# A minibinder for a CBS domain-containing protein

The target is a CBS domain-containing protein from Hyphomicrobiales.

Target sequence: MSRGLDPVSPTATVQAAALQMAEDDVGAVLVGSGERLEGILTDRDIILRLVVEGRSPAEVSVREVMSSTLFTCRPEDPLELVFDQMLERQVRRIPVLGPDDKPVGIVTLRDLVRLAPDSPRSAEMLRAYAGARRAEPAAEAPDRPADED

Starting binder: MSAKELADFFSKSGNKKSLKRFLKLLSKIPPSEYREAFRIFAEAVKDYVLKNDDDDVLTLLVFLLIFKSILEKHEKKKKKKKKKKKKKR

Folding the sequences together gives this model.
């Protein structure tokens, strides 16, 4: 199943981009114009940055909501490098660029965990998710950091 | 259907069955309550997304879009009815 490889225009509405996400069954779209990748927009970004602040997706441009500081990878990059970028940059999705910097896809945290389930990086990411859950109102919610050894 | 019932729907969801249940619950909301119900639902989605780092946020975004569409259709119909009444005078 081929992912939509054409970036959405930064001048498109957020509503149009969200509908493309739903149609393609993807949680993110790349943003750009012609030869240049300009950013990435995710379903989480739309919810947190726009919908809950009362702004209409039909009235706001993708450029206004997107993440414009991009960290990209190549198809041949080692999975460990991609994991490290996700953790360091606090992102769950990284654009994949092929020859001539053409977008060939988006790699997700879920993809990496599925591909390398025994990697120490996968365990580290899963612990980060568990840490978020342990921040619930239990009195001893704060726990030791992911790993002190 | 009240805003509380909408929030309860979201909290008990097993996500896979939830689209059909979501549409059914939306159909039971009185149109006069659509705007407030949407506000409450959007806030519940925000709370969920802040507490959960899973990749299935797309389903929640789709639900928000569906609900917004229903609200906008209702408000458009209301404006159309107002124009018709003015024209009839």
């Amino acid at each position: 199943m081929s992912r939509g490889l054409d970036p959405v225009s930064p001048t498109a509405t957020v509503q149009a981009a969200a509908l493309q996400m739903a149609e393609d069954d993807v949680g993110a779209v790349l943003v750009g114009s012609g030869e240049r990748l300009e950013g990435i927009l995710t379903d989480r970004d739309i919810i947190l940055r726009l919908v809950v602040e009362g702004r209409s997706p039909a009235e706001v441009s993708v450029r206004e909501v997107m993440s414009s500081t991009l960290f990209t990878c190549r198809p041949e990059d080692p999975l460990e490098l991609v994991f490290d970028q996700m953790l360091e940059r606090q992102v769950r999705r990284i654009p994949v660029l092929g020859p001539d910097d053409k977008p060939v896809g988006i790699v997700t945290l879920r993809d990496l965990v599925r591909l390398a389930p025994d990697s120490p990086r996968s365990a580290e990411m899963l612990r980060a998710y568990a840490g978020a859950r342990r921040a619930e109102p239990a009195a001893e919610a704060p726990d030791r950091p992911a790993d002190e050894d | 259907m009240s805003a509380k019932e909408l929030a309860d729907f979201f909290s008990k969801s097993g996500n896979k069955k939830s689209l059909k249940r979501f549409l059914k619950l939306l159909s039971k909301i009185p149109p006069s309550e659509y705007r407030e119900a949407f506000r409450i639902f959007a806030e519940a989605v925000k709370d969920y997304v802040l507490k959960n780092d899973d990749d299935d946020v797309l389903t929640l975004l789709v639900f928000l879009l569906i609900f917004k569409s229903i609200l906008e259709k209702h408000e458009k119909k209301k404006k159309k009815k107002k124009k018709k009444k003015k024209k009839k005078r």

All structures and binding outcomes here are computed predictions, and none comes from an experiment.

## Round 1

The starting binder, our first template, receives alanine in place of Leu61 and glycine in place of Lys68, both in helix 4. Leu61 rests on the target's Asp43, Ile46 and Ile47, while Lys68 grazes its Ser56. The pair underperforms badly in silico, with no reliable binding pose. Alanine removes nonpolar surface and glycine can loosen a helix, but their effects cannot be separated here.

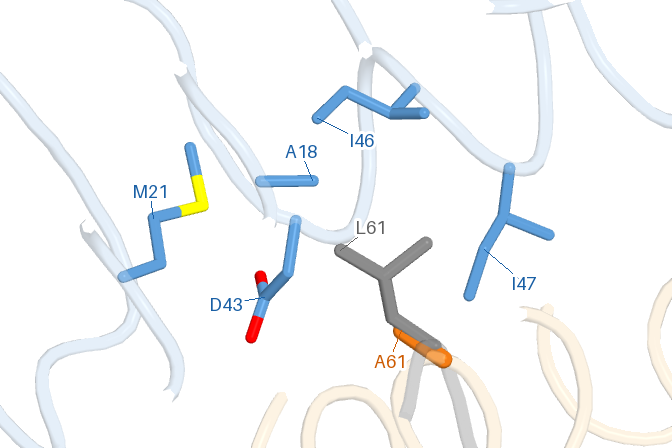
Alanine in place of Leu61, overlaid on the template's pose near target Asp43, Ile46 and Ile47, with the old side chain gray, the new one orange and target residues blue. Throughout, dashed lines are the polar contacts of just the one model drawn; the text goes by what most predictions agree on, which may be fewer bonds.

## Round 2

Glutamate goes in place of Asp55, a binder loop residue that skims the target's Arg92, Arg93 and Arg110. In silico the variant holds level, and the template stays. Glu55 reaches target Arg110, but with the charge unchanged, the extra length seems to add little.

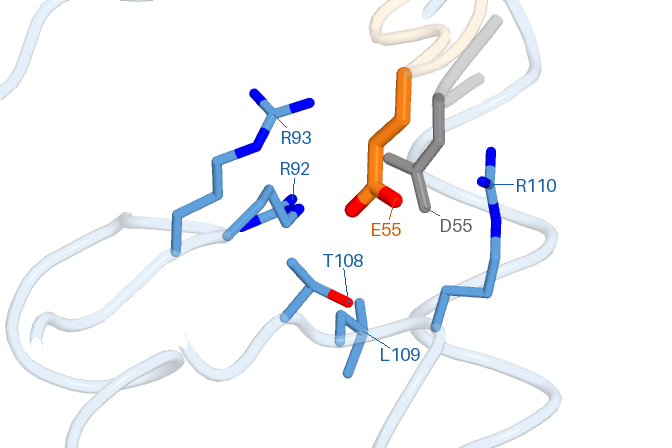
Glutamate in place of Asp55, with target Arg92, Arg93 and Arg110.

## Round 3

Next is isoleucine in place of Leu61, which lies against the target's Asp43, Ile46 and Ile47. This underperforms by a wide margin in silico, and its placement is uncertain. The two side chains are equal in size, so isoleucine's branch next to the backbone may be awkward where two helices meet.

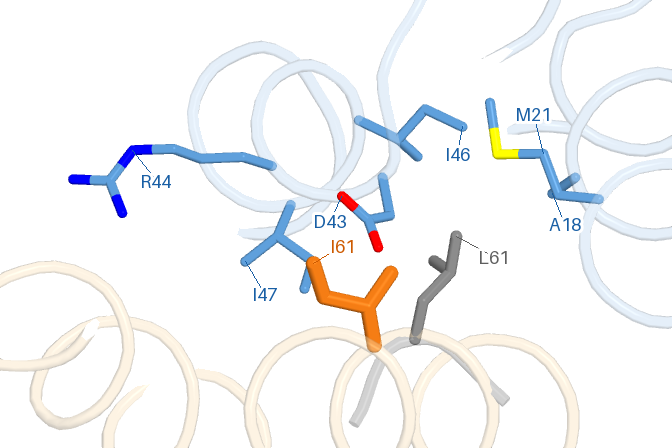
Isoleucine in place of Leu61, overlaid on the template's pose near target Asp43, Ile46 and Ile47.

## Round 4

Tyrosine in place of Leu61 presents a ring to the same target patch of Asp43, Ile46 and Ile47. The variant underperforms severely in silico. No trustworthy pose emerges, plausibly because the ring needs more room than the site offers.

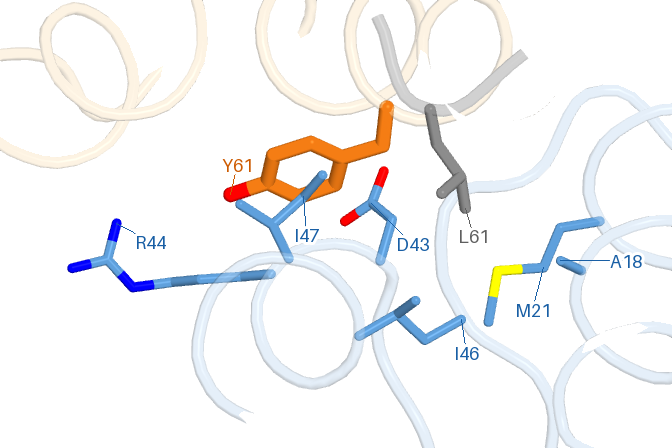
Tyrosine in place of Leu61, with target Met21, Asp43, Ile46 and Ile47.

## Round 5

Early in helix 4, the binder takes phenylalanine in place of Leu58. The leucine nestles against the target's Met21, Asp25 and Val26 and makes a backbone hydrogen bond to its Asp43. In silico, the mutation plainly underperforms. The complex is poorly defined, and a rigid ring may adapt less well to this partly polar site.

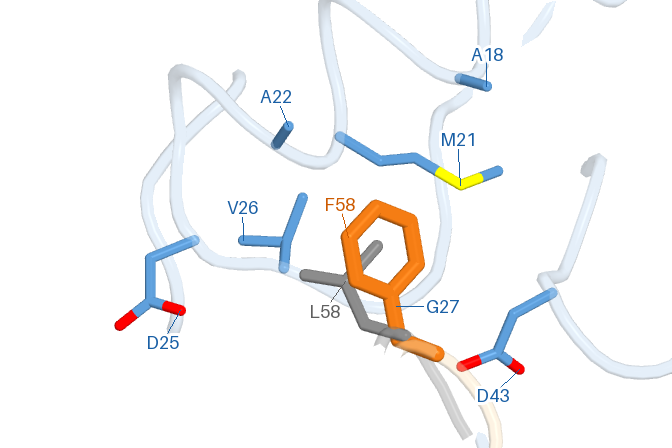
Phenylalanine in place of Leu58, with target Met21, Asp25, Val26 and Asp43.

## Round 6

This round combines leucine in place of Phe41, lysine in place of Leu58 and alanine in place of Leu61. Phe41, in helix 3, has no lasting target contact, while the two leucines cover the target's Met21, Asp25, Val26, Asp43, Ile46 and Ile47. The combination underperforms heavily in silico and cannot be placed reliably. Changing two central residues together may cost too much packing, though Phe41 could also matter to the binder's fold.

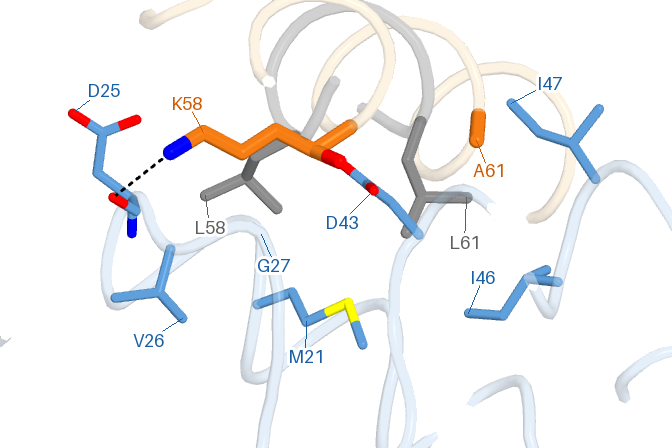
Lysine in place of Leu58 and alanine in place of Leu61, with target Met21, Asp25, Asp43 and Ile47.

## Round 7

The mutations are tyrosine in place of Val45, valine in place of Lys46 and tryptophan in place of Val62. Val45 and Lys46, in helix 3, meet the target's Ile47 and Val52 respectively, and Val62 brushes its Ala22. The design underperforms sharply in silico, without a dependable pose. Two large rings could crowd the interface, but losing the lysine is also a candidate.

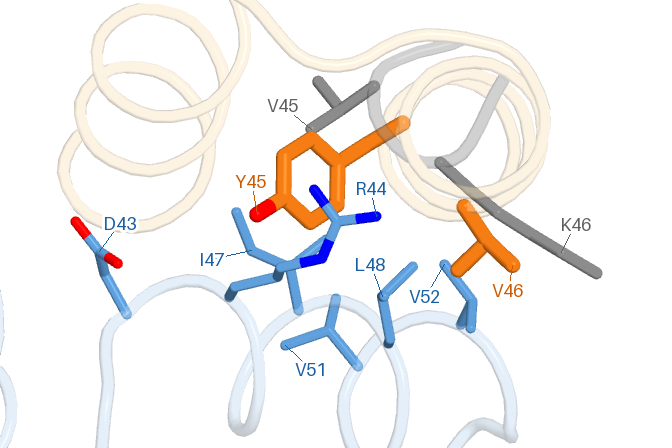
Tyrosine in place of Val45 and valine in place of Lys46, overlaid on the template's pose near target Ile47 and Val52.

## Round 8

Helix 3 receives arginine in place of Lys46, isoleucine in place of Val49 and histidine in place of Lys51. Lys46 leans on target Val52, and Lys51 only just reaches target Ala132. Val49 sits among the target's Arg44, Ile47 and Leu48, with a backbone hydrogen bond to the arginine. Together they underperform greatly in silico, leaving the binding mode unresolved. The fit may be too close even for similar side chains, though no one mutation can be blamed.

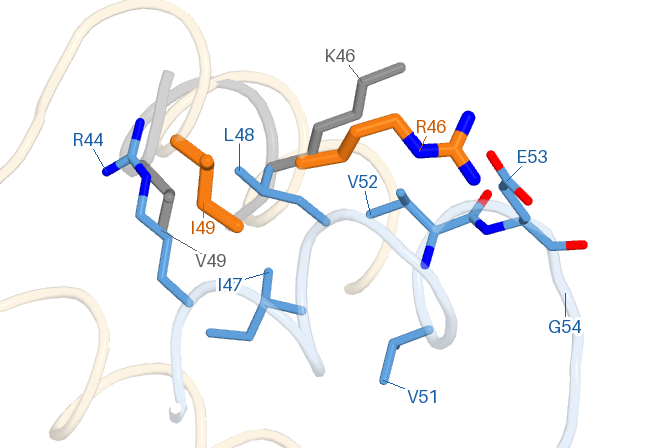
Arginine in place of Lys46 and isoleucine in place of Val49, overlaid on the template's pose near target Arg44, Ile47, Leu48 and Val52.

## Round 9

Here we have glutamate in place of Ala42, valine in place of Leu58 and serine in place of Glu72. Ala42 lightly touches the target's Val51 and Val52, and Glu72 its Ser56, while Leu58 occupies the site at target Met21, Asp25 and Val26. In silico this set underperforms markedly, and no convincing complex forms. Valine may be too short for that site, or a new charge may be unwelcome beside the target's valines.

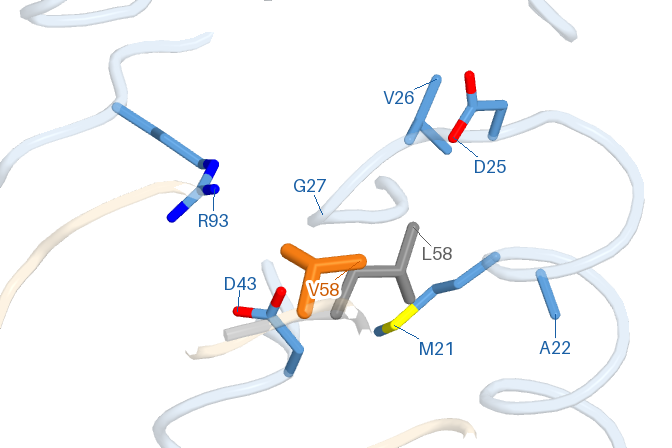
Valine in place of Leu58, overlaid on the template's pose near target Met21, Asp25 and Val26.

## Round 10

The binder takes isoleucine in place of Val57, alanine in place of Leu61 and valine in place of Leu65. Val57, in the loop before helix 4, contacts the target's Asp43, Arg44 and Ile47. Leu61 contacts target Asp43, Ile46 and Ile47, and Leu65 grazes target Ala18.

The trio outperforms in silico and becomes the template. Ile57 and Ala61 keep their predecessors' partners, while Val65 settles against the target's Gln15, Ala18 and Pro57. Binder Asp53 gains a salt bridge to target Arg133 and binder Lys68 reaches target Pro57, although binder Asn52 loses its backbone hydrogen bond to target Arg44. Smaller side chains may let helix 4 seat more closely. Ala61 also appeared in rounds 1 and 6, so its effect seems to depend on the accompanying mutations.

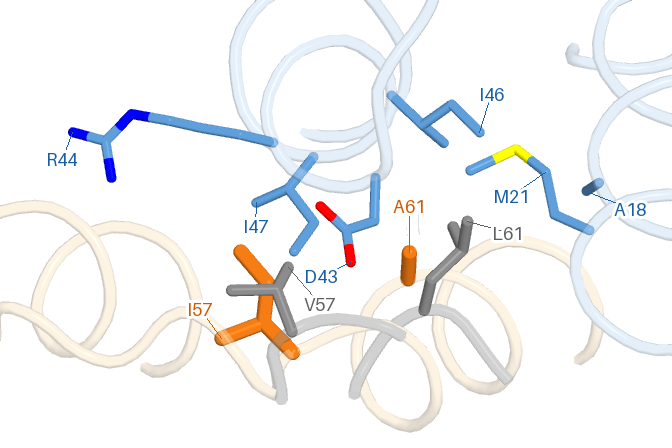
Isoleucine in place of Val57 and alanine in place of Leu61, with target Asp43, Arg44, Ile46 and Ile47.

## Round 11

Helix 1 gets arginine in place of Phe9, which in this template lies on the target's Leu19, Ala22 and Glu23. The mutation outperforms in silico and is carried forward. Arg9 has no persistent target contact, binder Ser69 gains a hydrogen bond to target Gln15, and binder Leu64 leaves target Ile47. Helix 4 may have shifted slightly, but the contacts do not really explain the gain.

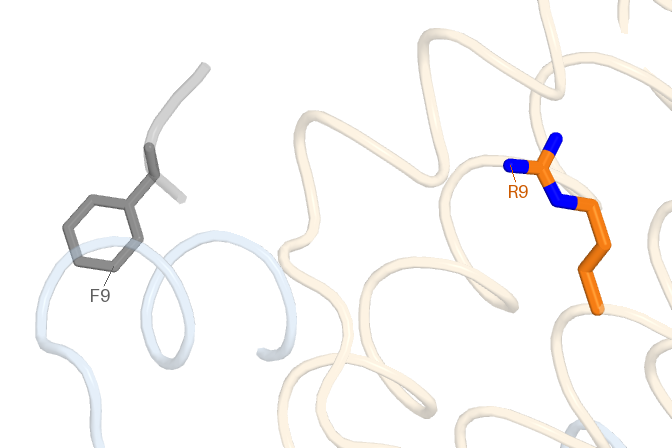
Arginine in place of Phe9, with the old binder overlaid on the new pose and no target residue near enough to draw.

## Round 12

Leucine goes in place of Val62, now resting on the target's Ala22. In silico, the variant underperforms by a long way. Leu62 touches both Ala18 and Ala22 of the target, but binder Val65 loses target Gln15 and Ala18, and binder Leu50 loses target Leu48. The longer side chain probably props the two proteins apart, as the tryptophan in round 7 might have done.

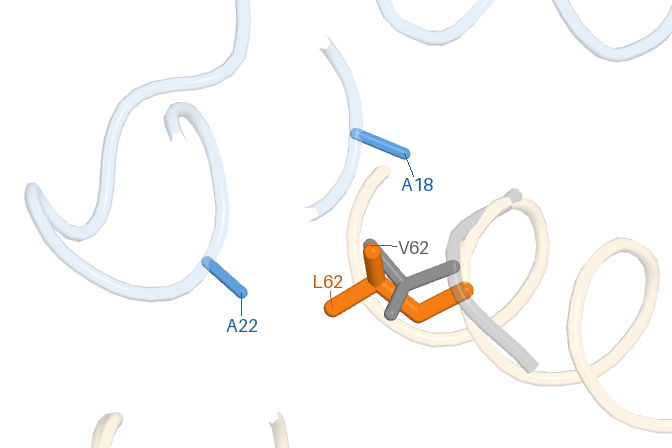
Leucine in place of Val62, with target Ala18 and Ala22.

## Round 13

Helix 4 receives phenylalanine in place of Leu58, valine in place of Leu64 and tryptophan in place of Glu72. Leu58 still faces the target's Met21, Asp25 and Val26, Leu64 meets its Val51, and Glu72 hydrogen-bonds to its Ser56. The result underperforms drastically in silico, with no settled pose. Phe58 is suspect after round 5, but a shorter side chain at 64 and a bulky one at 72 could contribute.

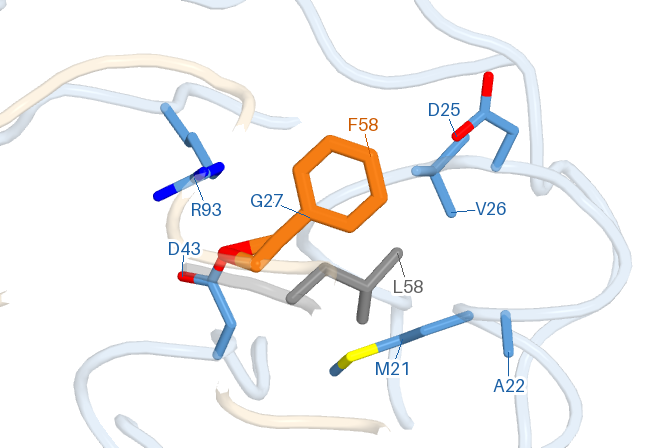
Phenylalanine in place of Leu58, with target Met21, Asp25, Val26 and Asp43.

## Round 14

With arginine in place of Leu58, a positive charge enters the site at the target's Met21, Asp25 and Val26. It performs on a par with the template in silico and is not kept. Arg58 forms a salt bridge with target Asp25 and hydrogen-bonds to that residue's backbone. It retains target Val26 and the backbone bond to Asp43, and adds Gly27, but gives up Met21. The polar gains seem to offset the lost nonpolar contact.

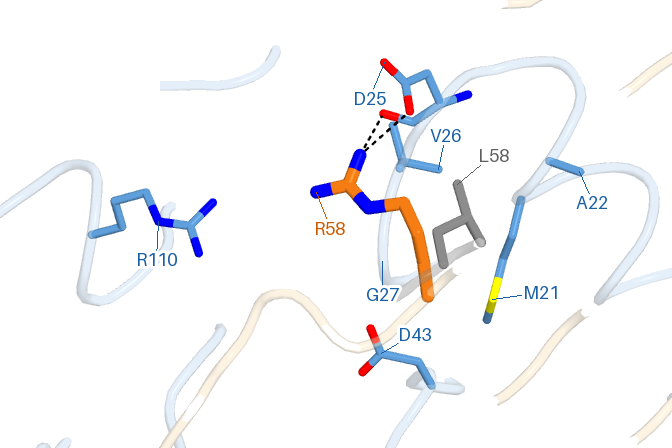
Arginine in place of Leu58, with target Met21, Asp25, Val26, Gly27 and Asp43.

## Round 15

This round pairs alanine in place of Val45 with valine in place of Ser69. Val45 contacts the target's Ile47, and Ser69 hydrogen-bonds to its Gln15. The pair outperforms in silico, giving a new template. Ala45 only skims target Ile47, which binder Leu60 now covers, and Val69 lies against target Gln15 and Pro57. Binder Asp53 also gains a backbone hydrogen bond to target Arg92. Extending the nonpolar face of helix 4 may help, as may making room near Ile47, but neither mutation is tested alone.

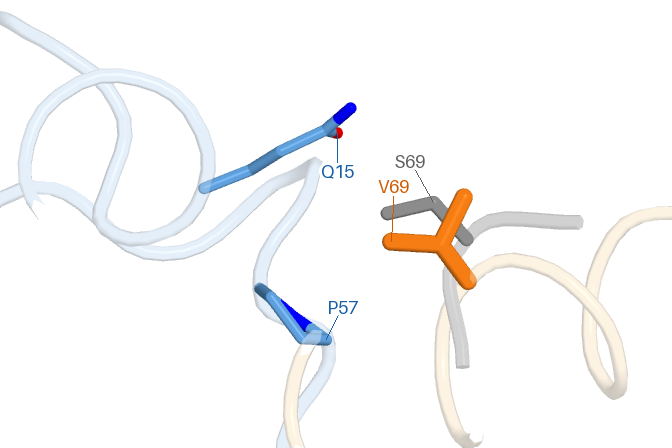
Valine in place of Ser69, with target Gln15 and Pro57.

## Round 16

Helix 1 takes alanine in place of Ser13, which has no regular contact with the target. In silico, nothing much changes, and the template stands. Ala13 also stays clear of the target, the likely reason it matters so little.

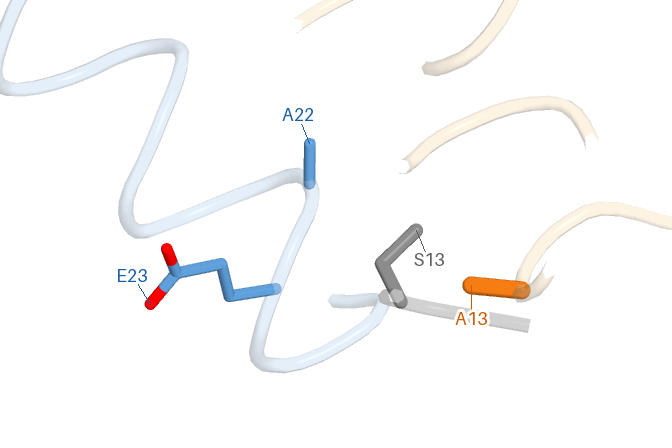
Alanine in place of Ser13, with target Ala22 and Glu23.

## Round 17

Phenylalanine goes in place of Asp54, a loop residue in glancing contact with the target's Arg44 and Arg133. The variant roughly ties the template in silico and is set aside. Phe54 finds the target's Leu109, Arg110 and Leu126, with a backbone hydrogen bond to Arg110. However, binder Asp56 now sits near target Asp43, and their repulsion may cancel the benefit.

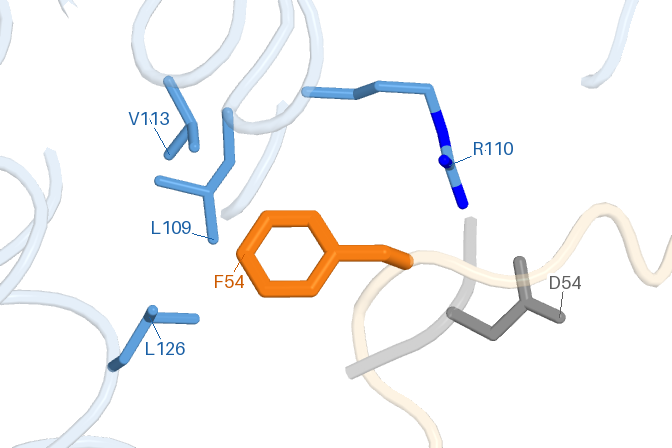
Phenylalanine in place of Asp54, with the old binder overlaid on the new pose near target Leu109, Arg110 and Leu126.

## Round 18

The mutation is isoleucine in place of Lys46, which leans on the target's Val52. It underperforms steeply in silico, and the binder has no assured placement. A nonpolar partner might seem natural for valine, but lysine's slender chain may fit better while leaving its charge in solvent. The valine and arginine variants of rounds 7 and 8 agree with this, though both carried other mutations.

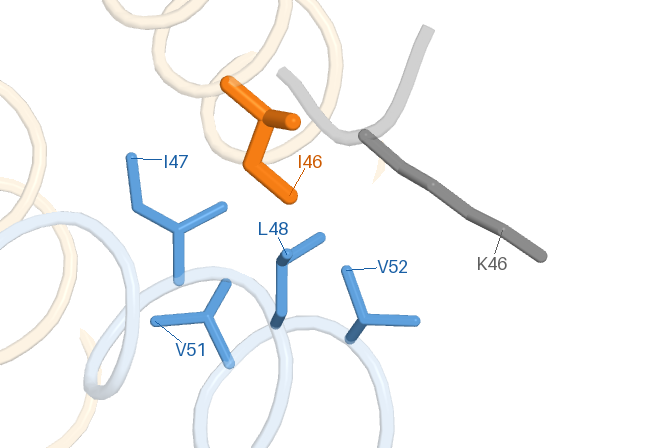
Isoleucine in place of Lys46, overlaid on the template's pose near target Val51 and Val52.

## Round 19

Aspartate goes in place of Glu72, which touches and hydrogen-bonds to the target's Ser56. The two designs come out about even in silico, so the template is unchanged. Asp72 loses the bond and only brushes target Ser56 and Pro57, while binder Ala42 and Lys68 pick up target Val51 and Gly54 respectively. This peripheral hydrogen bond appears dispensable, or easily compensated.

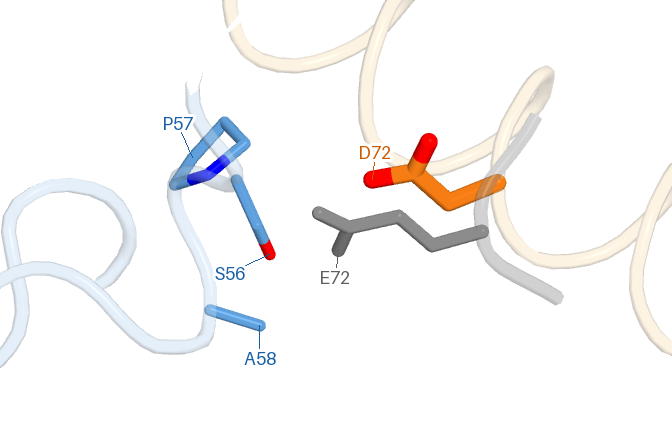
Aspartate in place of Glu72, with target Ser56, Pro57 and Ala58.

## What the target wants from a binder

The best design is the template from round 15, which far outperforms the start in silico and has a confidently predicted interface. It carries Arg9, Ala45, Ile57, Ala61, Val65 and Val69.

Final binder: MSAKELADRFSKSGNKKSLKRFLKLLSKIPPSEYREAFRIFAEAAKDYVLKNDDDDILTLAVFLVIFKVILEKHEKKKKKKKKKKKKKR

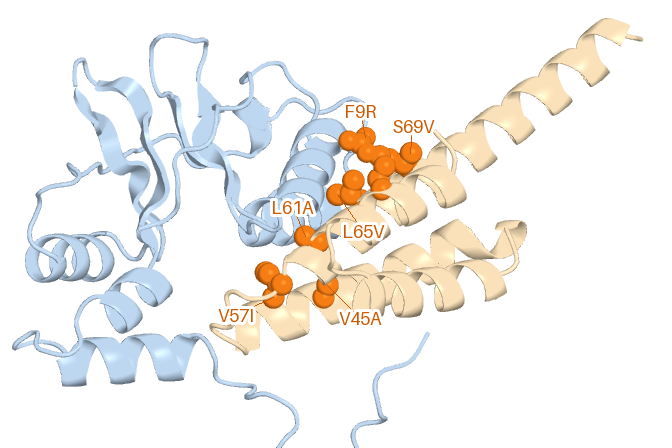
The final complex, with the target pale blue, the binder pale orange and the side chains that differ from the start as orange spheres.

The predictions favor a close, mostly aliphatic fit around the target helix bearing Asp43, Ile47 and Val51, supplied by binder Val49, Ile57, Leu60, Ala61 and Leu64. Along helix 4 they favor compact side chains: alanine at 61, in company with Ile57 and Val65, and valines at 62, 65 and 69 facing the target's Ala22, Ala18, Gln15 and Pro57. Binder position 58 suits leucine, or equally an arginine that pairs with target Asp25, and position 46 does best with lysine.

The binder's loop offers acidic partners for the target's arginines, with Asp53 bridging to Arg92 and Asp55 to Arg110. Binder positions 13, 54, 55 and 72 tolerate the single mutations tried, and position 9 does better with arginine than phenylalanine despite losing its contacts.

The predictions disfavor phenylalanine at binder position 58, tyrosine or isoleucine at 61, isoleucine at 46 and extra bulk at 62. On this surface, a new contact is expected to help only if the neighboring residues can stay seated.